# Designing a minibinder against a pyridoxamine 5'-phosphate oxidase domain protein

The target, a pyridoxamine 5'-phosphate oxidase N-terminal domain-containing protein from Candidatus Omnitrophota: MIFEAGMGYLATCDADQPRVRAMMPVMGDDGRLLAATFPATKKIGQIAKNPKVEVCFVDRKLSHCRIEGKASVSQEQALKEELWNKQMMLRQFFSGPEDPAFILIVIVPSRISLMNIGDKGYTEVPLA

The 64-residue starting binder: HDPRLLAIRDRFREALERDDRSLTFDDVFFRTGRARRLGARSGDPETVREVEELGRRIVARLRQ

Folding the sequences together gives this model.
């Protein structure tokens, strides 16, 4: 599954200027994307002003997934604990799900598109 | 040795050696994840461990 690769790129709006950076979002239990980040990064202010985002995942076979949605910045403990248990690599950088430097980005998808290598184009994935 | 894995290691080494603060947490986290995948495929756990250690040092510097 493309989401299992964990390697993605998050696009945000800096007013009318698109910005993009690499991230490692994970699909949460309720279909939202969860990603760890650090305080005082530019994307936090960008998301606060405009929550419209898009994530692109590319796996090692060059299949692509594009996810449109709305992002929010969170420190909700239950969601941080969920990500902590889904992404073991966080232990290398944070002391625990309570670490104040562990900031959560939560993305609610509105549209998902897939393209496997060899397909003619993207196929929209129905939302639940 | 996978040259993409070595490139990640070298970039992290350079960041620490030259006190280059341009790598964010997001950059380090993403590249560490990529290094783990590359090292698993190429059978190079020693380079991965070095990348992980270097990444921890870079992120620790960001907390200061």
């Amino acid at each position: 599954m493309i989401f299992e690769a964990g390697m993605g790129y998050l696009a945000t709006c800096d007013a009318d200027q698109p910005r993009v950076r690499a991230m490692m979002p994970v699909m949460g239990d309720d279909g939202r994307l969860l990603a760890a980040t650090f305080p005082a990064t530019k994307k936090i202010g960008q998301i606060a002003k405009n929550p419209k985002v898009e994530v692109c995942f590319v796996d090692r076979k060059l299949s692509h997934c594009r996810i449109e949605g709305k992002a929010s910045v969170s420190q909700e403990q239950a969601l941080k604990e969920e990500l902590w248990n889904k992404q073991m690599m966080l232990r290398q950088f944070f002391s625990g799900p309570e670490d104040p430097a562990f900031i959560l980005i939560v993305i609610v998808p509105s549209r998902i598109s897939l393209m496997n290598i060899g397909d003619k184009g993207y196929t929209e994935v129905p939302l639940a | 040795h996978d040259p993409r894995l070595l490139a990640i290691r070298d970039r992290f080494r350079e960041a620490l050696e030259r006190d280059d603060r341009s790598l964010t947490f997001d950059d380090v986290f993403f590249r560490t994840g990529r290094a783990r995948r590359l090292g698993a495929r190429s059978g190079d756990p020693e380079t991965v461990r070095e990348v992980e250690e270097l990444g921890r040092r870079i992120v620790a510097r960001l907390r200061q």

The site was largely hydrophobic, formed by the target's M7, M24, F38, M89, F93 and F94, with polar T37, K43, Q92 and D99 alongside. The binder met it with helices 2 and 3. All structures and binding effects here were predicted by computation, and none was measured. Each design was made from the working design, the best so far, and compared with it.

1. The binder bearing D26Y, F30V, E52Q and L62A was predicted to engage the target far less tightly than the starting design. No reliable pose emerged. In helix 2, D26 had hydrogen-bonded to target T37 and paired with target K43, a salt bridge tyrosine cannot make. Alanine also shortened the side chain that had met target F38. Either could have mattered.

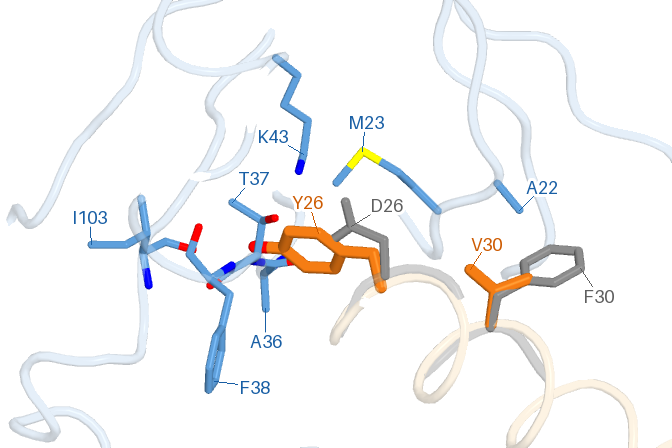
D26Y and F30V on the earlier pose near target M23, T37 and K43, with old side chains gray, new ones orange and target residues blue. Here and below, any dashes link polar atoms that lie close in one sampled model; only those that persist from model to model count as bonds in the text.

2. With F29L and F30V, the predicted interaction was favoured, and this became the working design. Both sat in helix 2. L29 kept target M24, M89, L90 and F93 but left Q87, while V30 kept target M7, A22, M23 and M24 but left Y9. Binder F25 also reached target A36, so the smaller pair may have let the helix settle better.

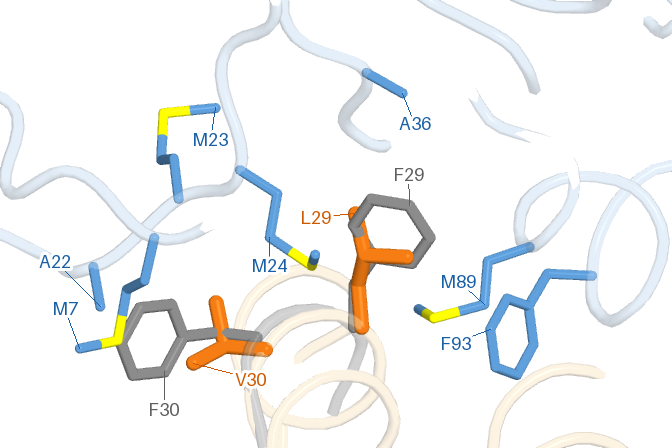
F29L and F30V near target M7, M24, M89 and F93.

3. D26E, V30L, G33A and R37K yielded a binder expected to grip less firmly. E26 preserved the hydrogen bond and salt bridge, and A33 added packing on target M24 and M89. However, L30 lost target A22 and M23, and K37 gave up arginine's hydrogen bond to the backbone of target A5. These losses plausibly outweighed the gain.

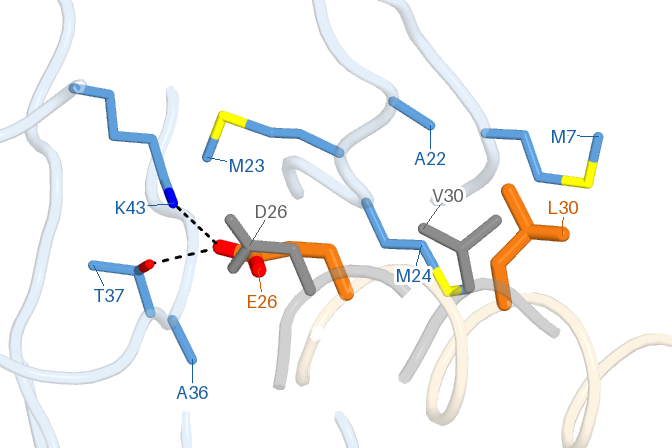
D26E and V30L near target M7, M23, T37 and K43.

4. The combination D26E, V28A, R36L and R37K was predicted to lower affinity greatly. E26 and K37 kept their predecessors' polar bonds, and L36 still lay against target M89. The clearest packing loss was in helix 2, where A28 only grazed target F93, although that alone hardly explained so large a drop.

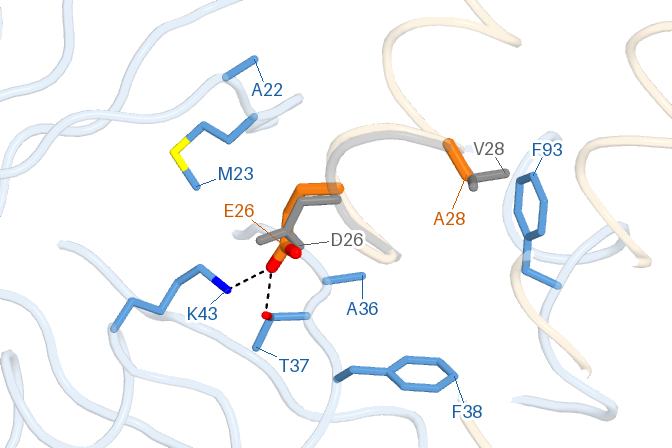
D26E and V28A near target T37, K43 and F93.

5. Carrying V30T, R41I, R56Y and R63Y, the binder was expected to engage far less tightly. It could not be placed with confidence. In helix 3, R63 had packed on target F38, hydrogen-bonded to the F93 backbone and paired with D99. Tyrosine removed that charge, while threonine put a hydroxyl into the nonpolar patch around target M7 and M24.

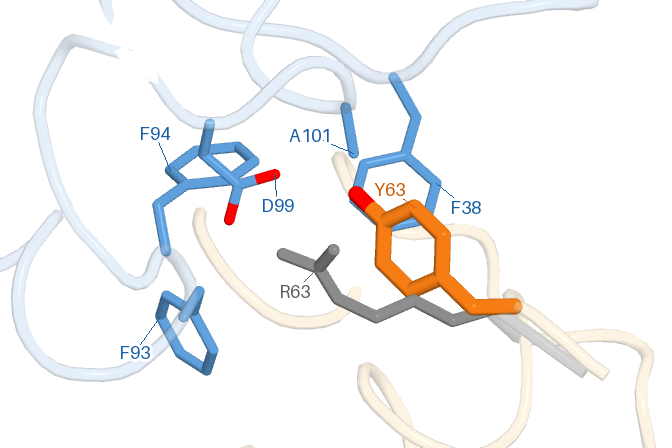
R63Y on the earlier pose near target F38, F93 and D99.

6. Under R36D, R37Q, E52D and V59A, the computed interaction was strongly disfavoured. The pose was uncertain. Every substitution shortened a contacting side chain, where the originals had reached target M89, A5, Q92 and the F38/F93 pair, respectively. Lost reach was a possible cause.

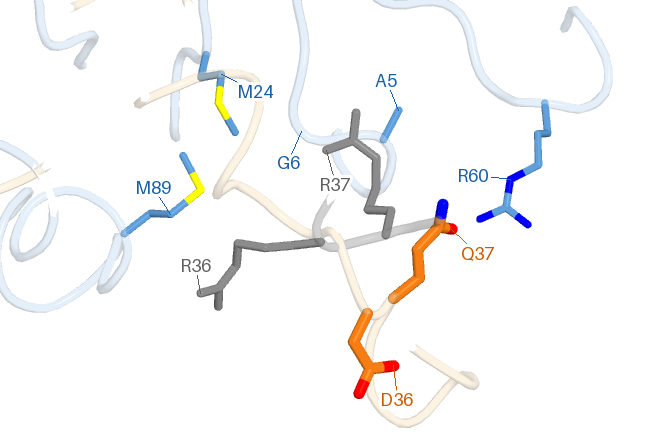
R37Q and R36D on the earlier pose near target A5, R60 and M89.

7. R36E, R37A, G55N and R63F gave a far weaker predicted grip. No dependable pose was found. Alanine could not replace R37's hydrogen bond to target A5, nor phenylalanine R63's salt bridge to target D99. Asparagine also added bulk in helix 3 where glycine had skimmed target F93.

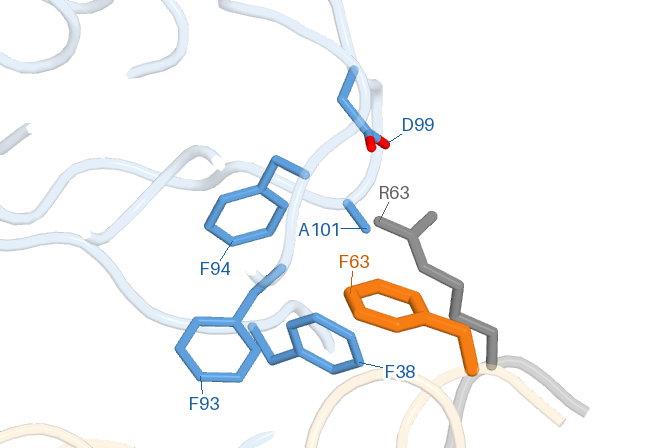
R63F on the earlier pose near target F38, F93 and D99.

8. The set R4A, G33A, E53A and A60E was predicted to enhance affinity, and all were carried into the working design. Only A33, in helix 2, steadily touched the target, its methyl group packing on M24 and M89 where glycine had scarcely reached. Filling that gap was an attractive explanation, but G33A had also appeared in design 3, and the other substitutions may have helped indirectly.

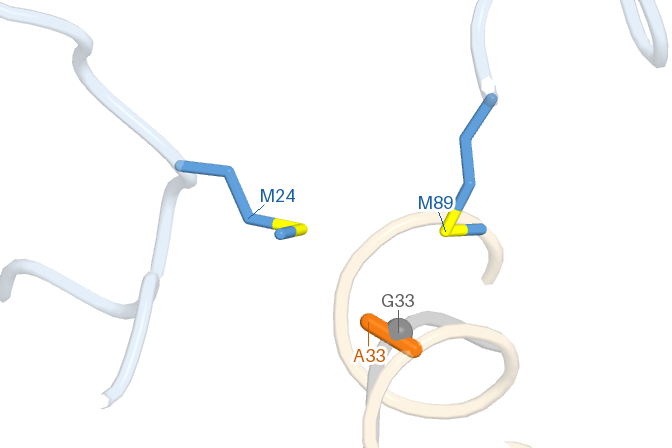
G33A beside target M24 and M89.

9. The binder with F25Y, R41D, E52D and R56Q was modelled as engaging much less tightly. Y25 kept phenylalanine's partners, target A36, T37, F38, F93 and F94, but brought a hydroxyl into mostly nonpolar surroundings. In helix 3, the shorter D52 lost its hydrogen bond to target Q92, and Q56 hardly reached Q92 or F93, which probably loosened that edge.

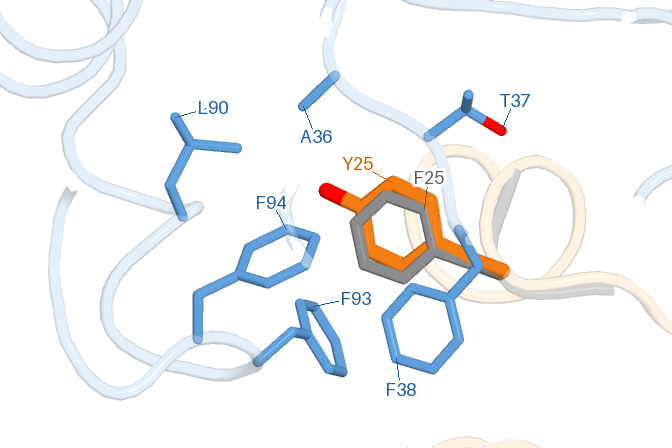
F25Y among target T37, F38, F93 and F94.

10. With F25Y, D26N, V28Q and L29I, the predicted interaction was heavily disfavoured. No trustworthy pose remained. Asparagine removed the charge facing target K43, and glutamine replaced a hydrophobic contact on target F93 with a polar group. The individual effects could not be separated.

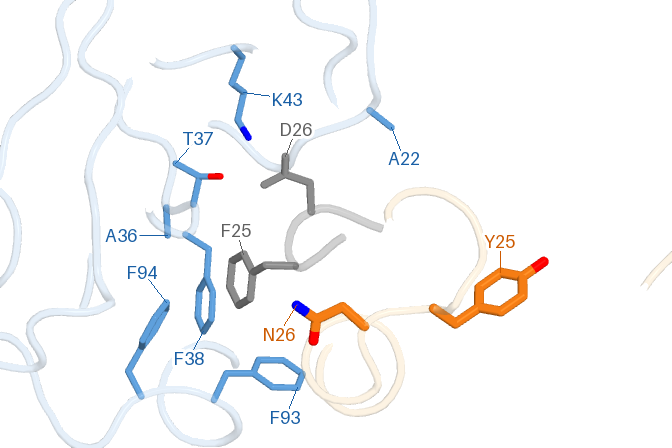
F25Y and D26N on the earlier pose near target F38, K43 and F93.

11. F25W and V59A produced a binder expected to grip far less firmly. W25 kept the old contacts and added target L90, while A59, in helix 3, lost target F38. The larger ring may have fitted poorly, or the missing valine may have left a gap. An added contact did not guarantee a better prediction.

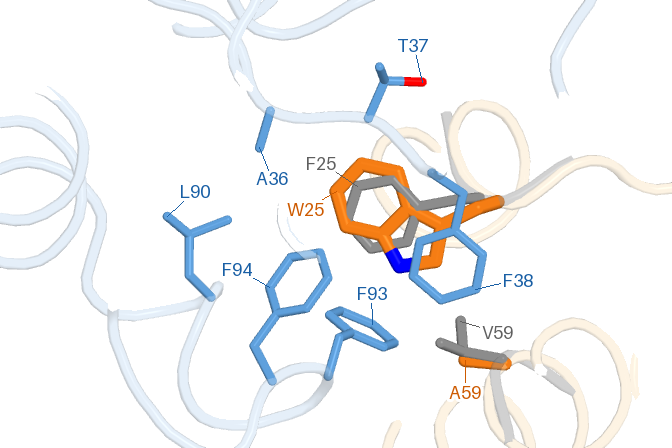
F25W and V59A near target F38, L90 and F93.

12. The pair A33M and R63Q was predicted to reduce affinity sharply. The binder had no convincing placement. Methionine may have overfilled the space alanine occupied against target M24 and M89, and neutral glutamine could not form a salt bridge with target D99.

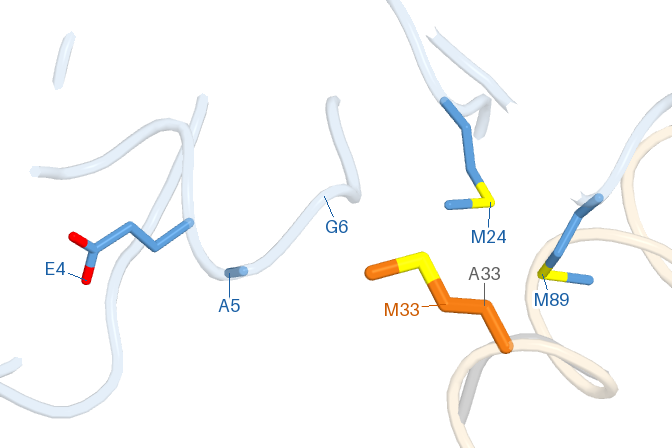
A33M on the earlier pose near target A5, M24 and M89.

13. Bearing E52D and L62I, both in helix 3, the binder was expected to engage far less tightly. D52 still reached target Q92, now through a backbone hydrogen bond, and I62 still packed on target F38. Elsewhere, binder R63 lost its bond to the target's F93 backbone, F25 left target A36 and D26 left target M23, though R36 gained a bond to target Q92. These conservative changes may have shifted the whole fit.

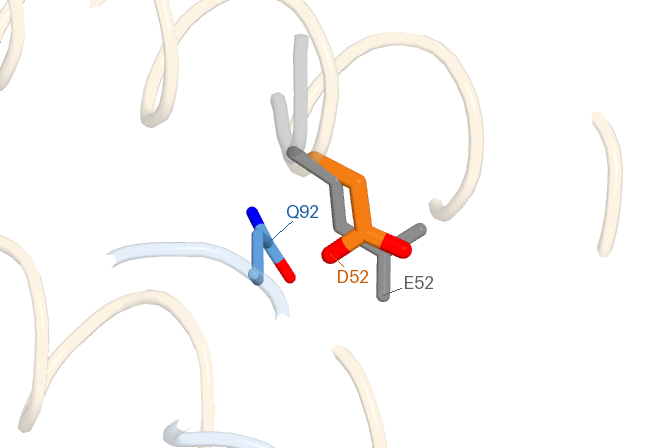
E52D beside target Q92.

14. Under F25L, A33S, R36M and E52D, the computed interaction was greatly disfavoured. The pose was unresolved. Leucine removed the ring that had packed against target F38, F93 and F94, and serine put a polar group against target M24 and M89, both plausible costs.

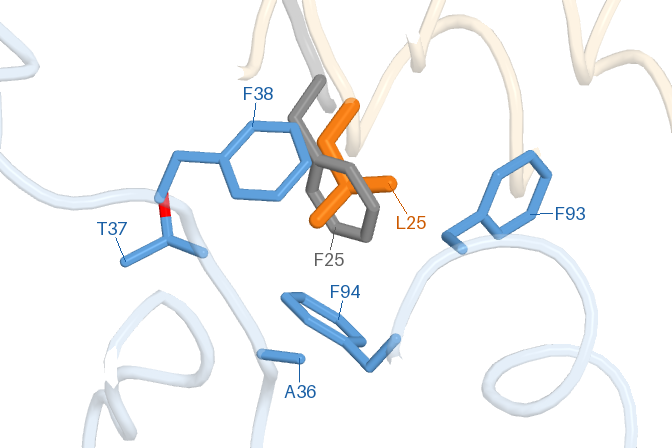
F25L near target F38, F93 and F94.

15. D26S, V28L, V30L and A33G, all in helix 2, gave a much weaker predicted grip. No pose could be trusted. Serine had no charge to offer target K43, and glycine withdrew the methyl group from target M24 and M89. The larger leucines may also have disturbed the packing.

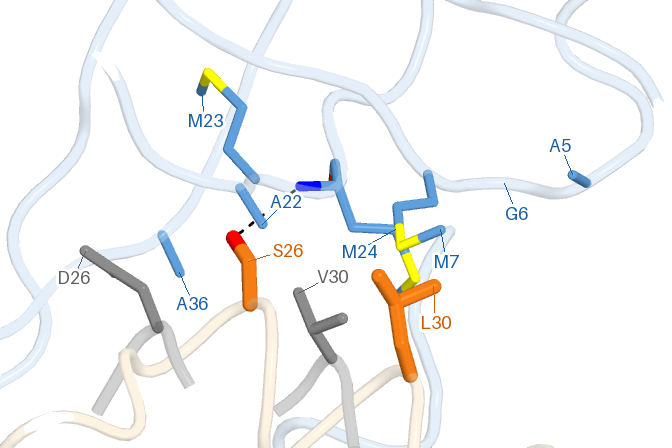
D26S and V30L on the earlier pose near target M7, A22, M23 and M24.

16. The variant with L29A, R37Y, R41Q and R63Q was predicted to lower affinity markedly. Its placement was unreliable. Removing R37 and R41 should have eased repulsion from target R60, but any benefit was apparently swamped. Alanine cut back the side chain lying on target M24, M89 and F93, and the charge facing target D99 was gone.

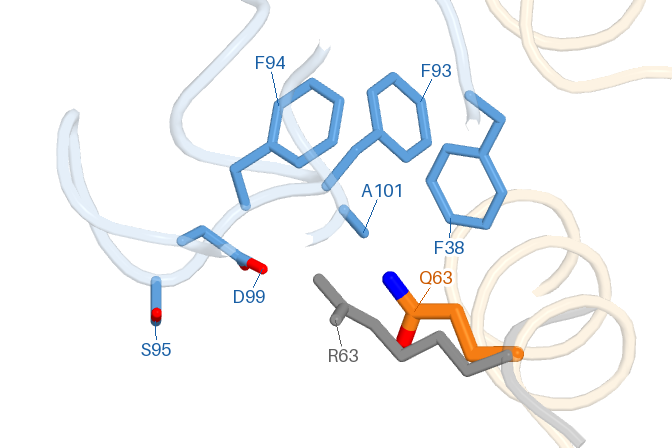
R63Q on the earlier pose near target F38, F93 and D99.

17. The binder carrying F25Y, D26Y, V28W and R56L was expected to engage far less tightly. No credible pose emerged. The new aromatic bulk may have crowded helix 2 against target T37 and F93, and Y26 could not form the salt bridge to target K43.

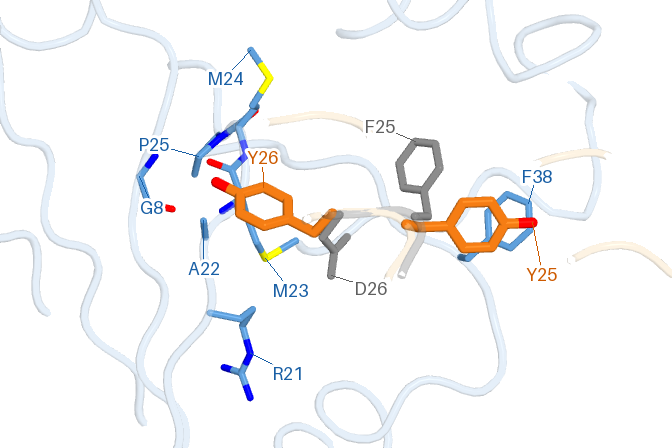
D26Y and F25Y on the earlier pose near target R21, M23 and F38.

18. With E14R, V30F, R36Q and L62M, the predicted interaction was about unchanged, so the working design stayed. F30 reached target Y9 but left M23 and M24, M62 kept target F38, and Q36 only brushed target M89 and Q92. R14, in helix 1, made no steady contact. Gains and losses may have balanced, and position 30 evidently could hold a ring.

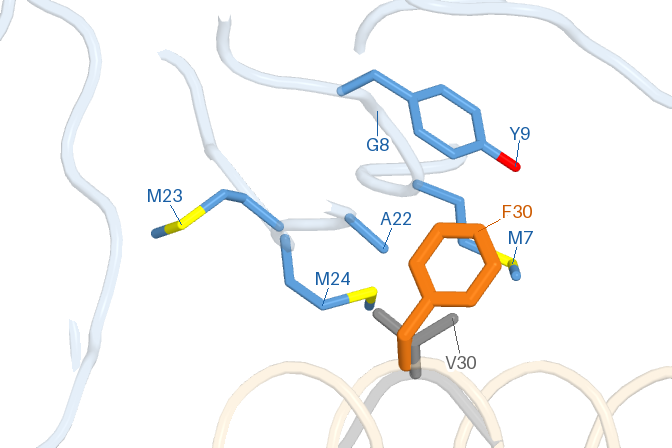
V30F near target M7, Y9, A22 and M24.

The best overall was design 8, which carried R4A, F29L, F30V, G33A, E53A and A60E. It had a confidently modelled interface and was predicted to bind far better than the start.

Its sequence: HDPALLAIRDRFREALERDDRSLTFDDVLVRTARARRLGARSGDPETVREVEALGRRIVERLRQ

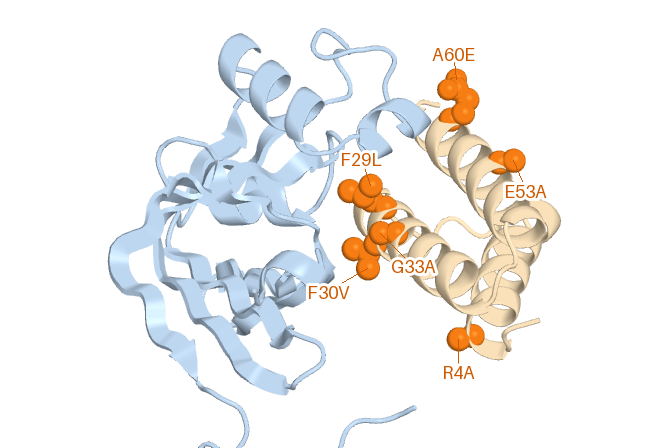
The final complex, with the target pale blue, the binder pale orange and side chains that differ from the start as orange spheres.

Because substitutions always came in groups, the preferences at single positions remained inferences. The predictions favoured a hydrophobic core on the binder: F25 against target F38, F93 and F94, V28 and V59 against target F93, L29 and a small A33 against target M24 and M89, and leucine or methionine at 62 against target F38. Position 30 suited valine or phenylalanine beside target M7.

Around that core, they favoured binder D26 for target T37 and K43, R37 for the target's A5 backbone, E52 and R56 for target Q92, and R63 for target D99 and the F93 backbone. They argued against replacing F25, removing the charge at 26 or 63, shortening E52 or V59, and placing a bulky or polar side chain at 33.